The surface this binder covers is a mostly helical patch of a superoxide dismutase from the Patescibacteria group, where exposed greasy and aromatic side chains sit among lysines, with a short loop at one edge. Superoxide dismutases are enzymes that convert superoxide into oxygen and hydrogen peroxide. Everything said here about structure, contacts and binding is computed, not measured in a laboratory.

Target sequence: MYFSPEKSPSRYRDLEDGLKHHPSETAPSRLRGPLENHIHARPTSNIKMPKKEIKQLEYAADTLRGISQKTVEIHHGKLYAGYVNKSNEIKEKLGELRKSGKADGNQTFSELRGLKVAEGFANNGVYLHENYFHILGGDGKPKGEIVENLVGRYGSIDEFKKYLSACGMAARGWAILAWDMHERELRIFTCDAQNHGGIWGAVPIIALDVYEHSYFIDTGSDRQAYINYFFDNLNWDKIEEIYQKAKEYTLD

Starting binder sequence: MLTDDQALNIAMSWGGGLNDKLEDAADAYLAIAGKPETDEEEEAEEAAMDALKEEVREFLEEIYAD

Predicted complex (target, then binder):
Amino acid sequence: MYFSPEKSPSRYRDLEDGLKHHPSETAPSRLRGPLENHIHARPTSNIKMPKKEIKQLEYAADTLRGISQKTVEIHHGKLYAGYVNKSNEIKEKLGELRKSGKADGNQTFSELRGLKVAEGFANNGVYLHENYFHILGGDGKPKGEIVENLVGRYGSIDEFKKYLSACGMAARGWAILAWDMHERELRIFTCDAQNHGGIWGAVPIIALDVYEHSYFIDTGSDRQAYINYFFDNLNWDKIEEIYQKAKEYTLD
Amino acid sequence: MLTDDQALNIAMSWGGGLNDKLEDAADAYLAIAGKPETDEEEEAEEAAMDALKEEVREFLEEIYAD
């Protein structure tokens, strides 16, 4: 089975529905009135919360080899765009919850908990897909200083691809080459979901999406064939740019 | 034809609130999947997987239609 045995992202939606669909106990009657009446943070009330915008593809949807136009259109236009919209919706709801004075937390049943869990899932869904689409559309030919690092770490680019592929075959969601700002080295993370498997302070460089929505209508059960096409389409100029930028930040 | 694993994997790949019907069908199956103790429980598990496969098939036809 593909997902965690814990009650993960698939369950937090039910908690939100439960809170919204059980009016007798959804808690305005349990919340203290003074919190509803009251303190608003004033000094920044004129600053609008920025909305995430859907980033456009940097290439035509039929550009990729082995990853069909239909897959790209749905993956970008519906799934990725869906997470951008969901992220903005959650931000607005969290803002309303704070302003209303009803941001009470409960680890079992609270609107705050449901929104915070969804926030992590949706925001990482946005950022990982933005990396994914940004680094595709190239000729797949490795270049840049990052290649020297990968060769030094893995022995060759072919061995790097082999290992990232193995991680991608092992993951349920993503296999991510990232810059670990703590150790100042490249590292691969195997992630079962958009909000699991990574570490705080790792900057994604190559995010390989292995969720079935990336490939199922193209290669069916053959995830490895998809991963090979993913490598064939990599834009190593974009990858190098991300790598150089990530390296310049230091935690001391 | 979809395998049991394919149906479940496809449904979960649209998780996180993007498609409630798929997520609900996957959750309904997962709630009872595993070790049925009776013939009735075994039939319920099979029916839940059949329902999940139907939802996935309908979704794939809809989302990838021209």
């Amino acid at each position: 089975m593909y997902f965690s045995p814990e009650k993960s992202p698939s369950r937090y939606r039910d908690l939100e529905d439960g809170l919204k669909h059980h009016p007798s106990e959804t808690a305005p009657s349990r919340l203290r009135g003074p919190l509803e009446n009251h303190i608003h943070a004033r000094p920044t009330s004129n600053i609008k919360m920025p909305k995430k915008e859907i980033k456009q593809l940097e290439y035509a949807a039929d550009t990729l080899r082995g990853i069909s136009q239909k897959t790209v259109e749905i993956h970008h236009g519906k799934l990725y765009a869906g997470y951008v919209n969901k992220s903005n919706e959650i931000k607005e709801k969290l803002g309303e919850l704070r302003k209303s004075g009803k941001a009470d937390g409960n680890q079992t049943f609270s609107e705050l908990r449901g929104l915070k869990v969804a926030e992590g899932f949706a925001n990482n869904g946005v950022y990982l897909h933005e990396n994914y689409f940004h680094i595709l559309g190239g000729d797949g030919k490795p270049k840049g200083e990052i290649v020297e690092n990968l060769v030094g770490r893995y022995g060759s680019i072919d061995e790097f691809k082999k290992y990232l592929s193995a991680c991608g075959m092992a993951a349920r969601g993503w296999a991510i080459l990232a810059w670990d700002m703590h150790e100042r080295e490249l590292r691969i993370f195997t992630c079962d979901a958009q909000n699991h498997g990574g570490i705080w302070g790792a900057v994604p460089i190559i995010a390989l999406d292995v969720y079935e929505h990336s490939y199922f209508i193209d290669t069916g059960s053959d995830r490895q064939a998809y991963i090979n096409y993913f490598f064939d389409n990599l834009n190593w100029d974009k990858i190098e740019e991300i790598y150089q930028k990530a390296k310049e930040y230091t935690l001391d | 034809m979809l395998t049991d694993d394919q149906a479940l994997n496809i449904a979960m790949s649209w998780g996180g609130g993007l498609n409630d019907k798929l997520e609900d069908a996957a959750d309904a199956y997962l709630a009872i999947a595993g070790k049925p103790e009776t013939d009735e429980e075994e039939e319920a598990e099979e029916a839940a997987m059949d329902a999940l496969k139907e939802e996935v098939r309908e979704f794939l036809e809809e989302i990838y239609a021209d």

On the target, I74, L79, F216 and I217 offer greasy surface, Y83 and F121 add aromatic rings, K70, K78 and K86 bring positive charge, and E212 brings negative charge. The binder is a 66-residue minibinder of three helices. Helix 1, the glycine-rich loop after it (G15, G16, G17) and the end of helix 3 make most of the modelled contacts. Helix 2 lies further off, with D20 and D24 near the target's R13. Each round tests one substitution on the working design, which changes only when a variant does better.

Q: Y29 sits in the binder's helix 2. What does Y29L do?

A: Y29L is strongly disfavored by the calculation, so the working design keeps Y29. This tyrosine has no steady contact with the target, and the leucine variant gives no dependable pose to compare. The contacts therefore don't explain the result. One possibility is that the tyrosine matters within the binder itself, but nothing here tests that.

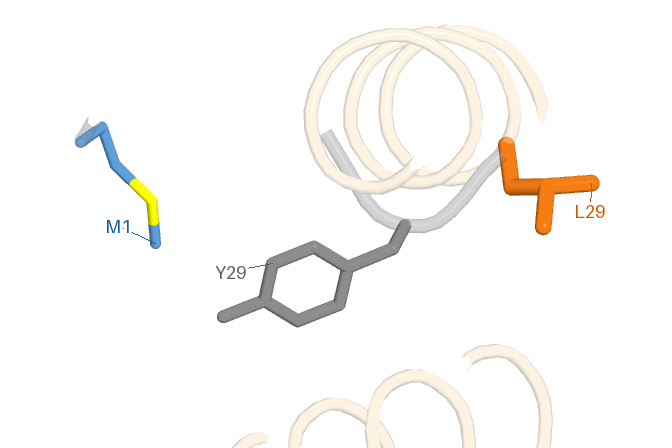
Y29L, with the variant laid onto the earlier design's pose: old side chain gray, new one orange, target residue M1 blue. Dashes in these pictures mark polar contacts in a single prediction; the text goes by what most predictions agree on, which may be fewer bonds.

Q: L8 lies in helix 1. How does L8Y fare?

A: L8Y is a better predicted binder, and it is carried forward into the working design. Neither the leucine nor the tyrosine holds a steady contact with the target, although the modelled pose shifts. The contacts leave the gain unexplained: it goes with the larger, more polar aromatic side chain, but no particular interaction accounts for it.

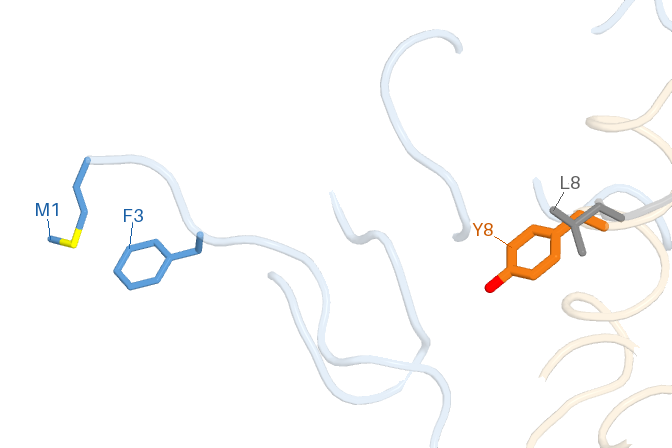
Close-up of L8Y, with target residues M1 and F3 drawn.

Q: G15 is in the loop that follows helix 1. What happens with G15W?

A: G15W is predicted to be very harmful, and G15 stays. The glycine's backbone hydrogen-bonds to the target's Y83. With tryptophan there, that bond is gone, and the new ring packs against the target's F121 instead. The pose shifts: the binder's L18 loses L79, while D5 gains a salt bridge with the target's R172. A likely reason is size, since a bulky ring seems hard to fit where a glycine sat.

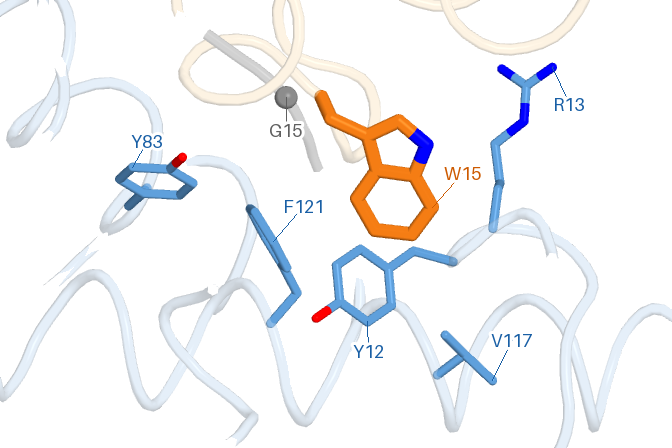
Close-up of G15W, with target residues Y12, R13, Y83, V117 and F121 drawn.

Q: D27 is in helix 2. What does D27Q change?

A: D27Q is predicted to be neutral, and since it brings no gain, the working design keeps D27. The aspartate only grazes the target's S8, and the glutamine makes no steady contact at all, even though the pose moves somewhat. Removing a negative charge probably matters little where the side chain has so little to interact with.

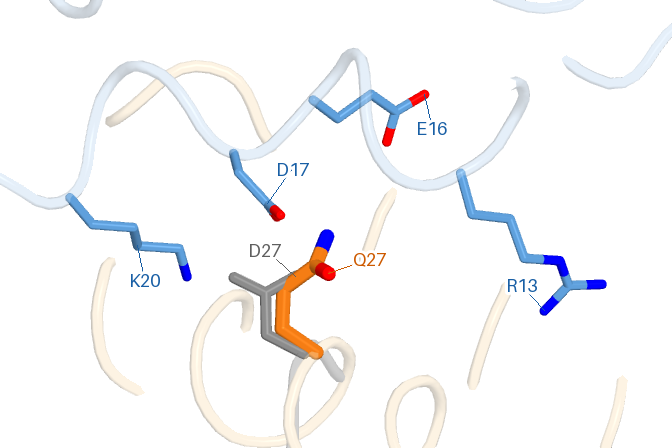
D27Q, with the old binder laid onto the new pose and target residues R13, E16, D17 and K20 drawn.

Q: Back at the loop, how does a flexible, greasy side chain do in G15M?

A: G15M is a much poorer predicted binder, and the glycine is retained. The working design has the G15 backbone bonded to the target's Y83, whereas the methionine variant yields no pose that can be trusted, so its contacts can't be read. Methionine is slimmer than tryptophan but still far larger than glycine, so the result is consistent with a limit on size here.

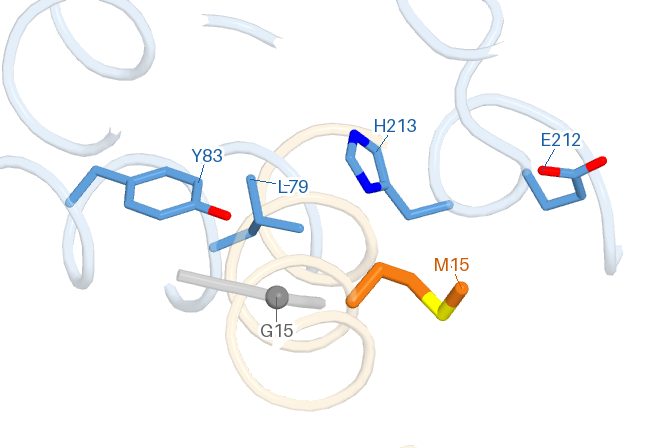
G15M, with the variant laid onto the earlier design's pose and target residues L79, Y83, E212 and H213 drawn.

Q: D66 is the binder's final residue. What is the effect of D66Y?

A: D66Y is strongly disfavored by the calculation, so D66 remains. The aspartate makes only slight contact with the target's K70 in the working design, while the tyrosine packs against F216 and I217. That looks like a gain, yet the pose shifts: I10 loses F216, and the backbone bonds from S13 to H213 and from G15 to Y83 disappear. Swapping a negative charge for a large ring beside a lysine may be part of the cause, but the wider rearrangement makes this uncertain.

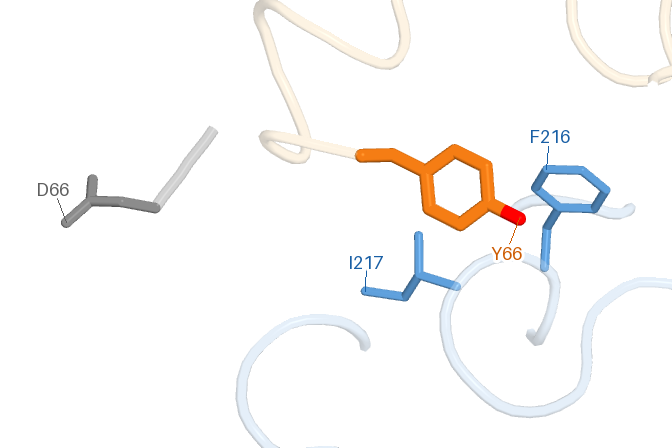
D66Y, with the old binder laid onto the new pose and target residues F216 and I217 drawn.

Q: Proline is compact but rigid. What does G15P do?

A: G15P is predicted to be highly deleterious, and G15 stays in place. The backbone bond to the target's Y83 is lost, and the proline packs against G82. Elsewhere W14 loses K78 and L18 loses L79, while L60 gains F216. Tryptophan, methionine and proline differ widely in shape, but all are bigger than glycine, which suggests that this spot has little room for any side chain.

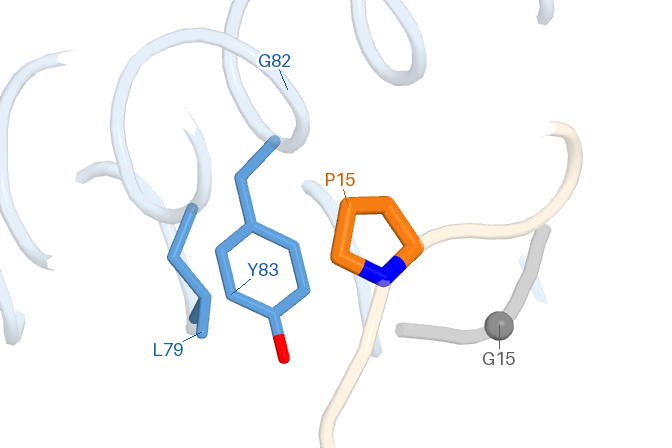
G15P, with the old binder laid onto the new pose and target residues L79, G82 and Y83 drawn.

Q: I63 is in helix 3. What comes of trimming it slightly, as I63V?

A: I63V is predicted to be beneficial and becomes part of the working design, alongside L8Y. Valine still packs against the target's I74 and K78, just as isoleucine does. Around it, the backbones of G17 and Y64 gain hydrogen bonds to K86 and K70, and L60 reaches F216. In exchange, L2 and Q6 leave F216, and N9 loses its hydrogen bond to E212. Perhaps the smaller side chain lets the neighbors settle better, though the contacts alone don't prove it.

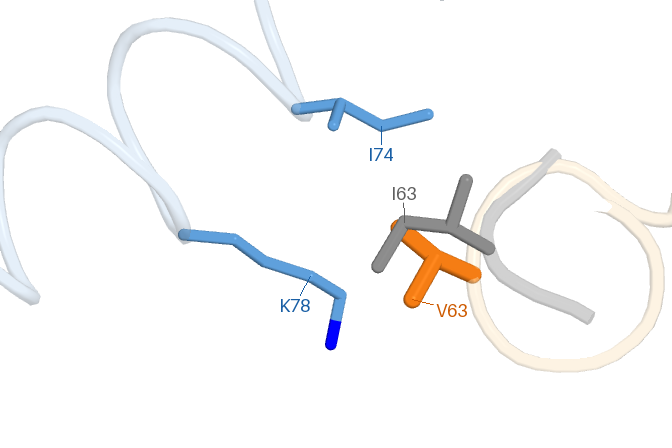
Close-up of I63V, with target residues I74 and K78 drawn.

Q: L60 also lies in helix 3. Does its shape matter in L60I?

A: L60I is predicted to be harmless, neither better nor worse, so L60 is kept. Both side chains pack against the target's F216, and no other contact changes. The two are equally greasy and the same size, which probably explains why the swap makes so little difference.

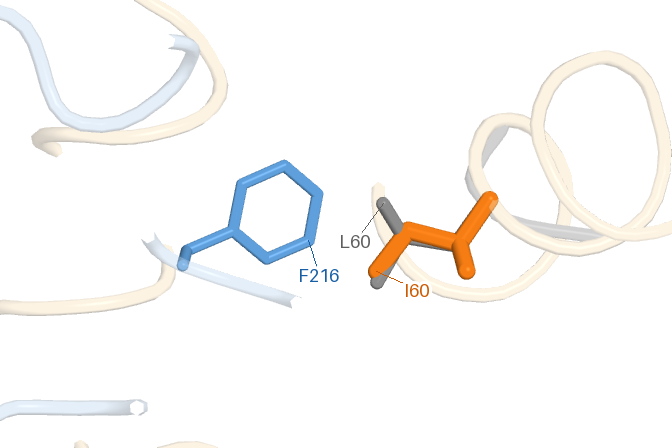
L60I, with the old binder laid onto the new pose and target residue F216 drawn.

Q: I10 is in helix 1. What follows from I10V?

A: I10V is a poorer predicted binder, by a clear but not drastic margin, and I10 stays. Valine still packs against the target's F216, and L2 and Q6 regain that residue too. However, Y64 loses F216, and D66 loses its salt bridge with K70. The smaller side chain may fill less space against the phenylalanine. It is the same swap as I63V with the opposite outcome, so position matters as much as chemistry.

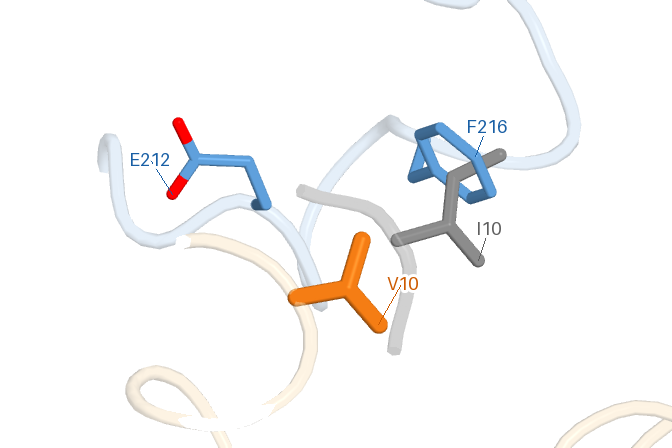
Close-up of I10V, with target residues E212 and F216 drawn.

Q: S13 sits near the end of helix 1. How does S13H turn out?

A: S13H is predicted to be severely harmful, and the serine is kept. S13 packs among the target's Y211, E212 and H213. Its backbone hydrogen-bonds to H213, and its side chain bonds to the backbone of H213. The histidine variant gives no reliable pose, so the fate of those contacts is unknown, but a larger ring plausibly crowds this spot.

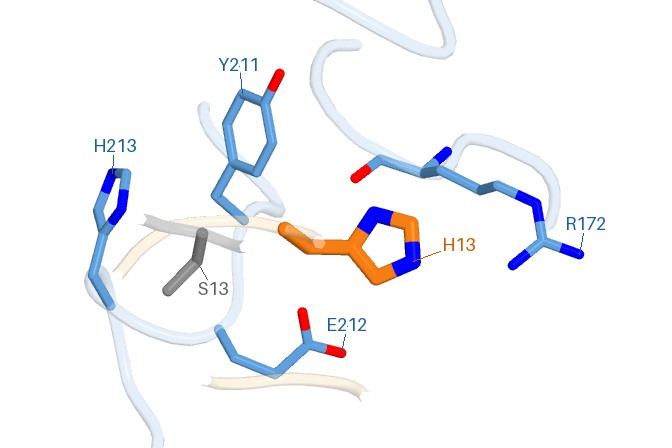
S13H, with the variant laid onto the earlier design's pose and target residues R172, Y211, E212 and H213 drawn.

Q: Y64 is near the end of helix 3. What does Y64Q do?

A: Y64Q is strongly disfavored by the calculation, leaving Y64 in the working design. The tyrosine packs against the target's I74, F216 and I217, while its backbone bonds to K70. The glutamine variant has no dependable pose. Glutamine is polar and lacks a ring, so it is probably a poor replacement on such a greasy patch.

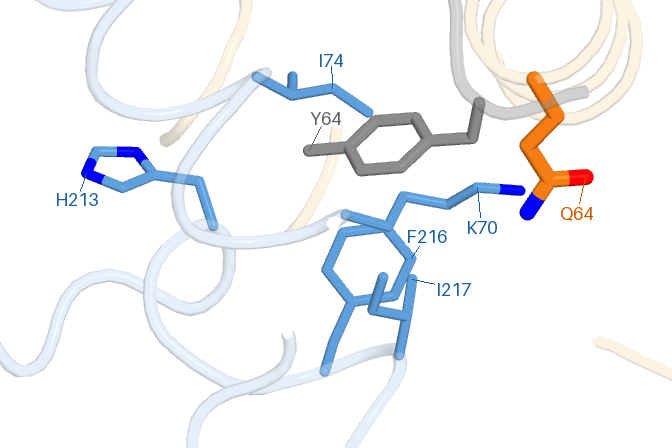
Y64Q, with the variant laid onto the earlier design's pose and target residues K70, I74, H213, F216 and I217 drawn.

Q: Is a greasy side chain any different at this serine, as S13M?

A: S13M is a far poorer predicted binder, and S13 remains. Methionine touches more of the target than serine does, including L79, Y83, F121 and Q194. But the pose shifts, both hydrogen bonds to H213 are lost, the backbone of residue 13 bonds to Y83 instead, and I10 loses F216. Methionine is larger than serine and can't replace its polar side chain, so either difference could contribute.

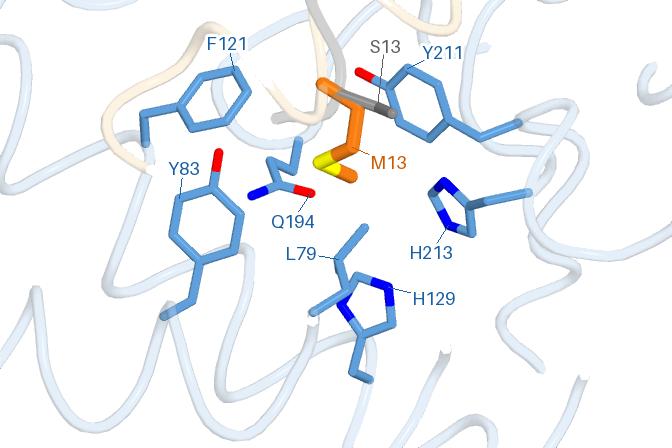
S13M, with the old binder laid onto the new pose and target residues L79, Y83, F121, H129, Q194, Y211 and H213 drawn.

Q: W14 is beside it in helix 1. Can a smaller aromatic stand in, as W14F?

A: W14F is predicted to be very deleterious, so the tryptophan stays. W14 packs against the target's I74, K78, L79 and H213. Phenylalanine keeps L79 and H213 and adds F216, but loses I74 and K78. The backbone bonds from G15 to Y83 and from Y64 to K70 go as well. Being aromatic is evidently not enough in the model; the smaller ring probably covers too little surface.

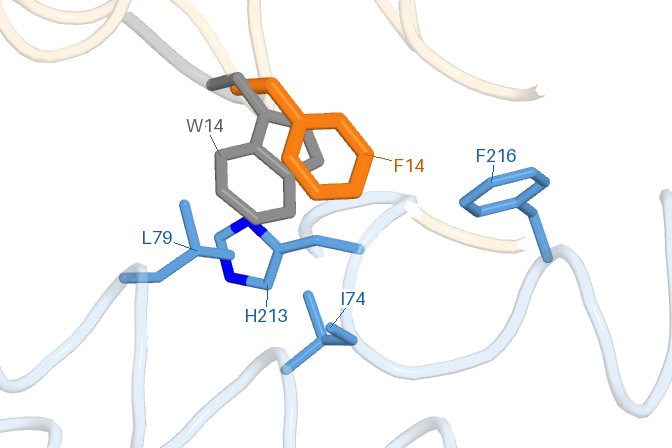
W14F, with the old binder laid onto the new pose and target residues I74, L79, H213 and F216 drawn.

Q: G16 is the middle glycine of the loop. What does G16F do?

A: G16F is strongly disfavored by the calculation, and G16 is kept. The glycine only skims the target's Y83, K86 and F121. Phenylalanine packs against R11, V117, A118 and F121, but the pose shifts and S13 loses both hydrogen bonds to H213. The added bulk probably pushes the loop out of its earlier place.

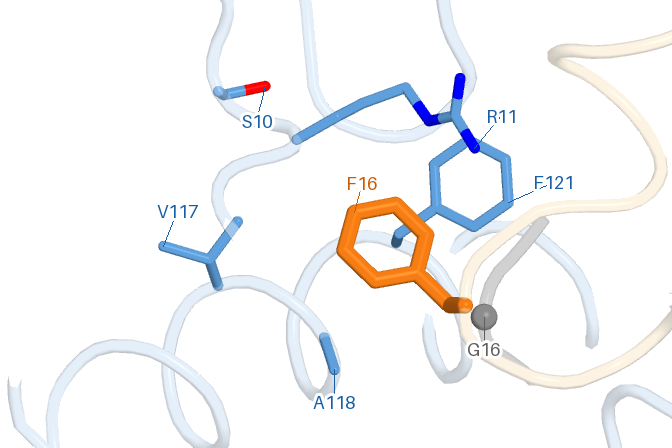
G16F, with the old binder laid onto the new pose and target residues S10, R11, V117, A118 and F121 drawn.

The best design overall is the start with two substitutions, L8Y and I63V, and it is predicted to bind better than the start.

Final binder sequence: MLTDDQAYNIAMSWGGGLNDKLEDAADAYLAIAGKPETDEEEEAEEAAMDALKEEVREFLEEVYAD

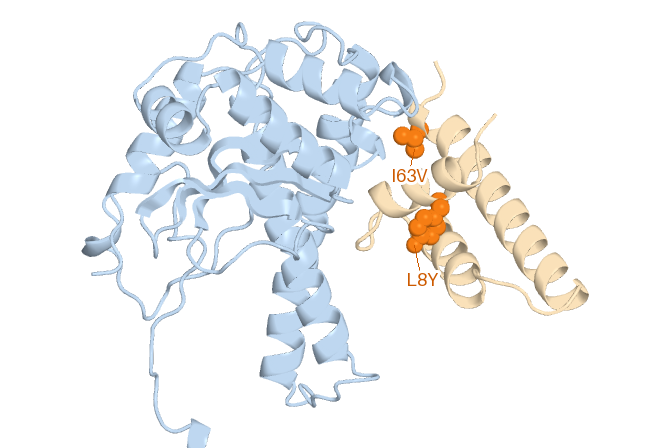
The whole final complex, target pale blue and binder pale orange, with the side chains that differ from the start shown as orange spheres.

Q: What does this target want from a binder?

A: The predictions favor large aromatics at two positions: tryptophan at 14, over I74, K78, L79 and H213, and tyrosine at 64, over I74, F216 and I217. Around them, greasy side chains of the right size do best. Isoleucine beats valine at 10, valine beats isoleucine at 63, and leucine and isoleucine are equivalent at 60.

Where the chain runs close to the target, small is favored. Position 15 does best as glycine, with three different replacements all much worse, and the single test at 16 points the same way. Position 13 suits serine, small and polar beside H213; histidine and methionine both fail there in the model. An acid at 66 suits nearby K70, though the one alternative tried also shifted the whole pose.

Tyrosine is favored over leucine at 8 and 29 for reasons the contacts don't show, and 27 tolerates losing its charge.

Above all, avoid judging a substitution by the contacts it adds. W15, M13, Y66 and F16 all find new partners on the target, yet all four score as much poorer predicted binders. Each also comes with a shifted pose in which D5 pairs with the target's R172, a possible sign that the binder has left its favored placement.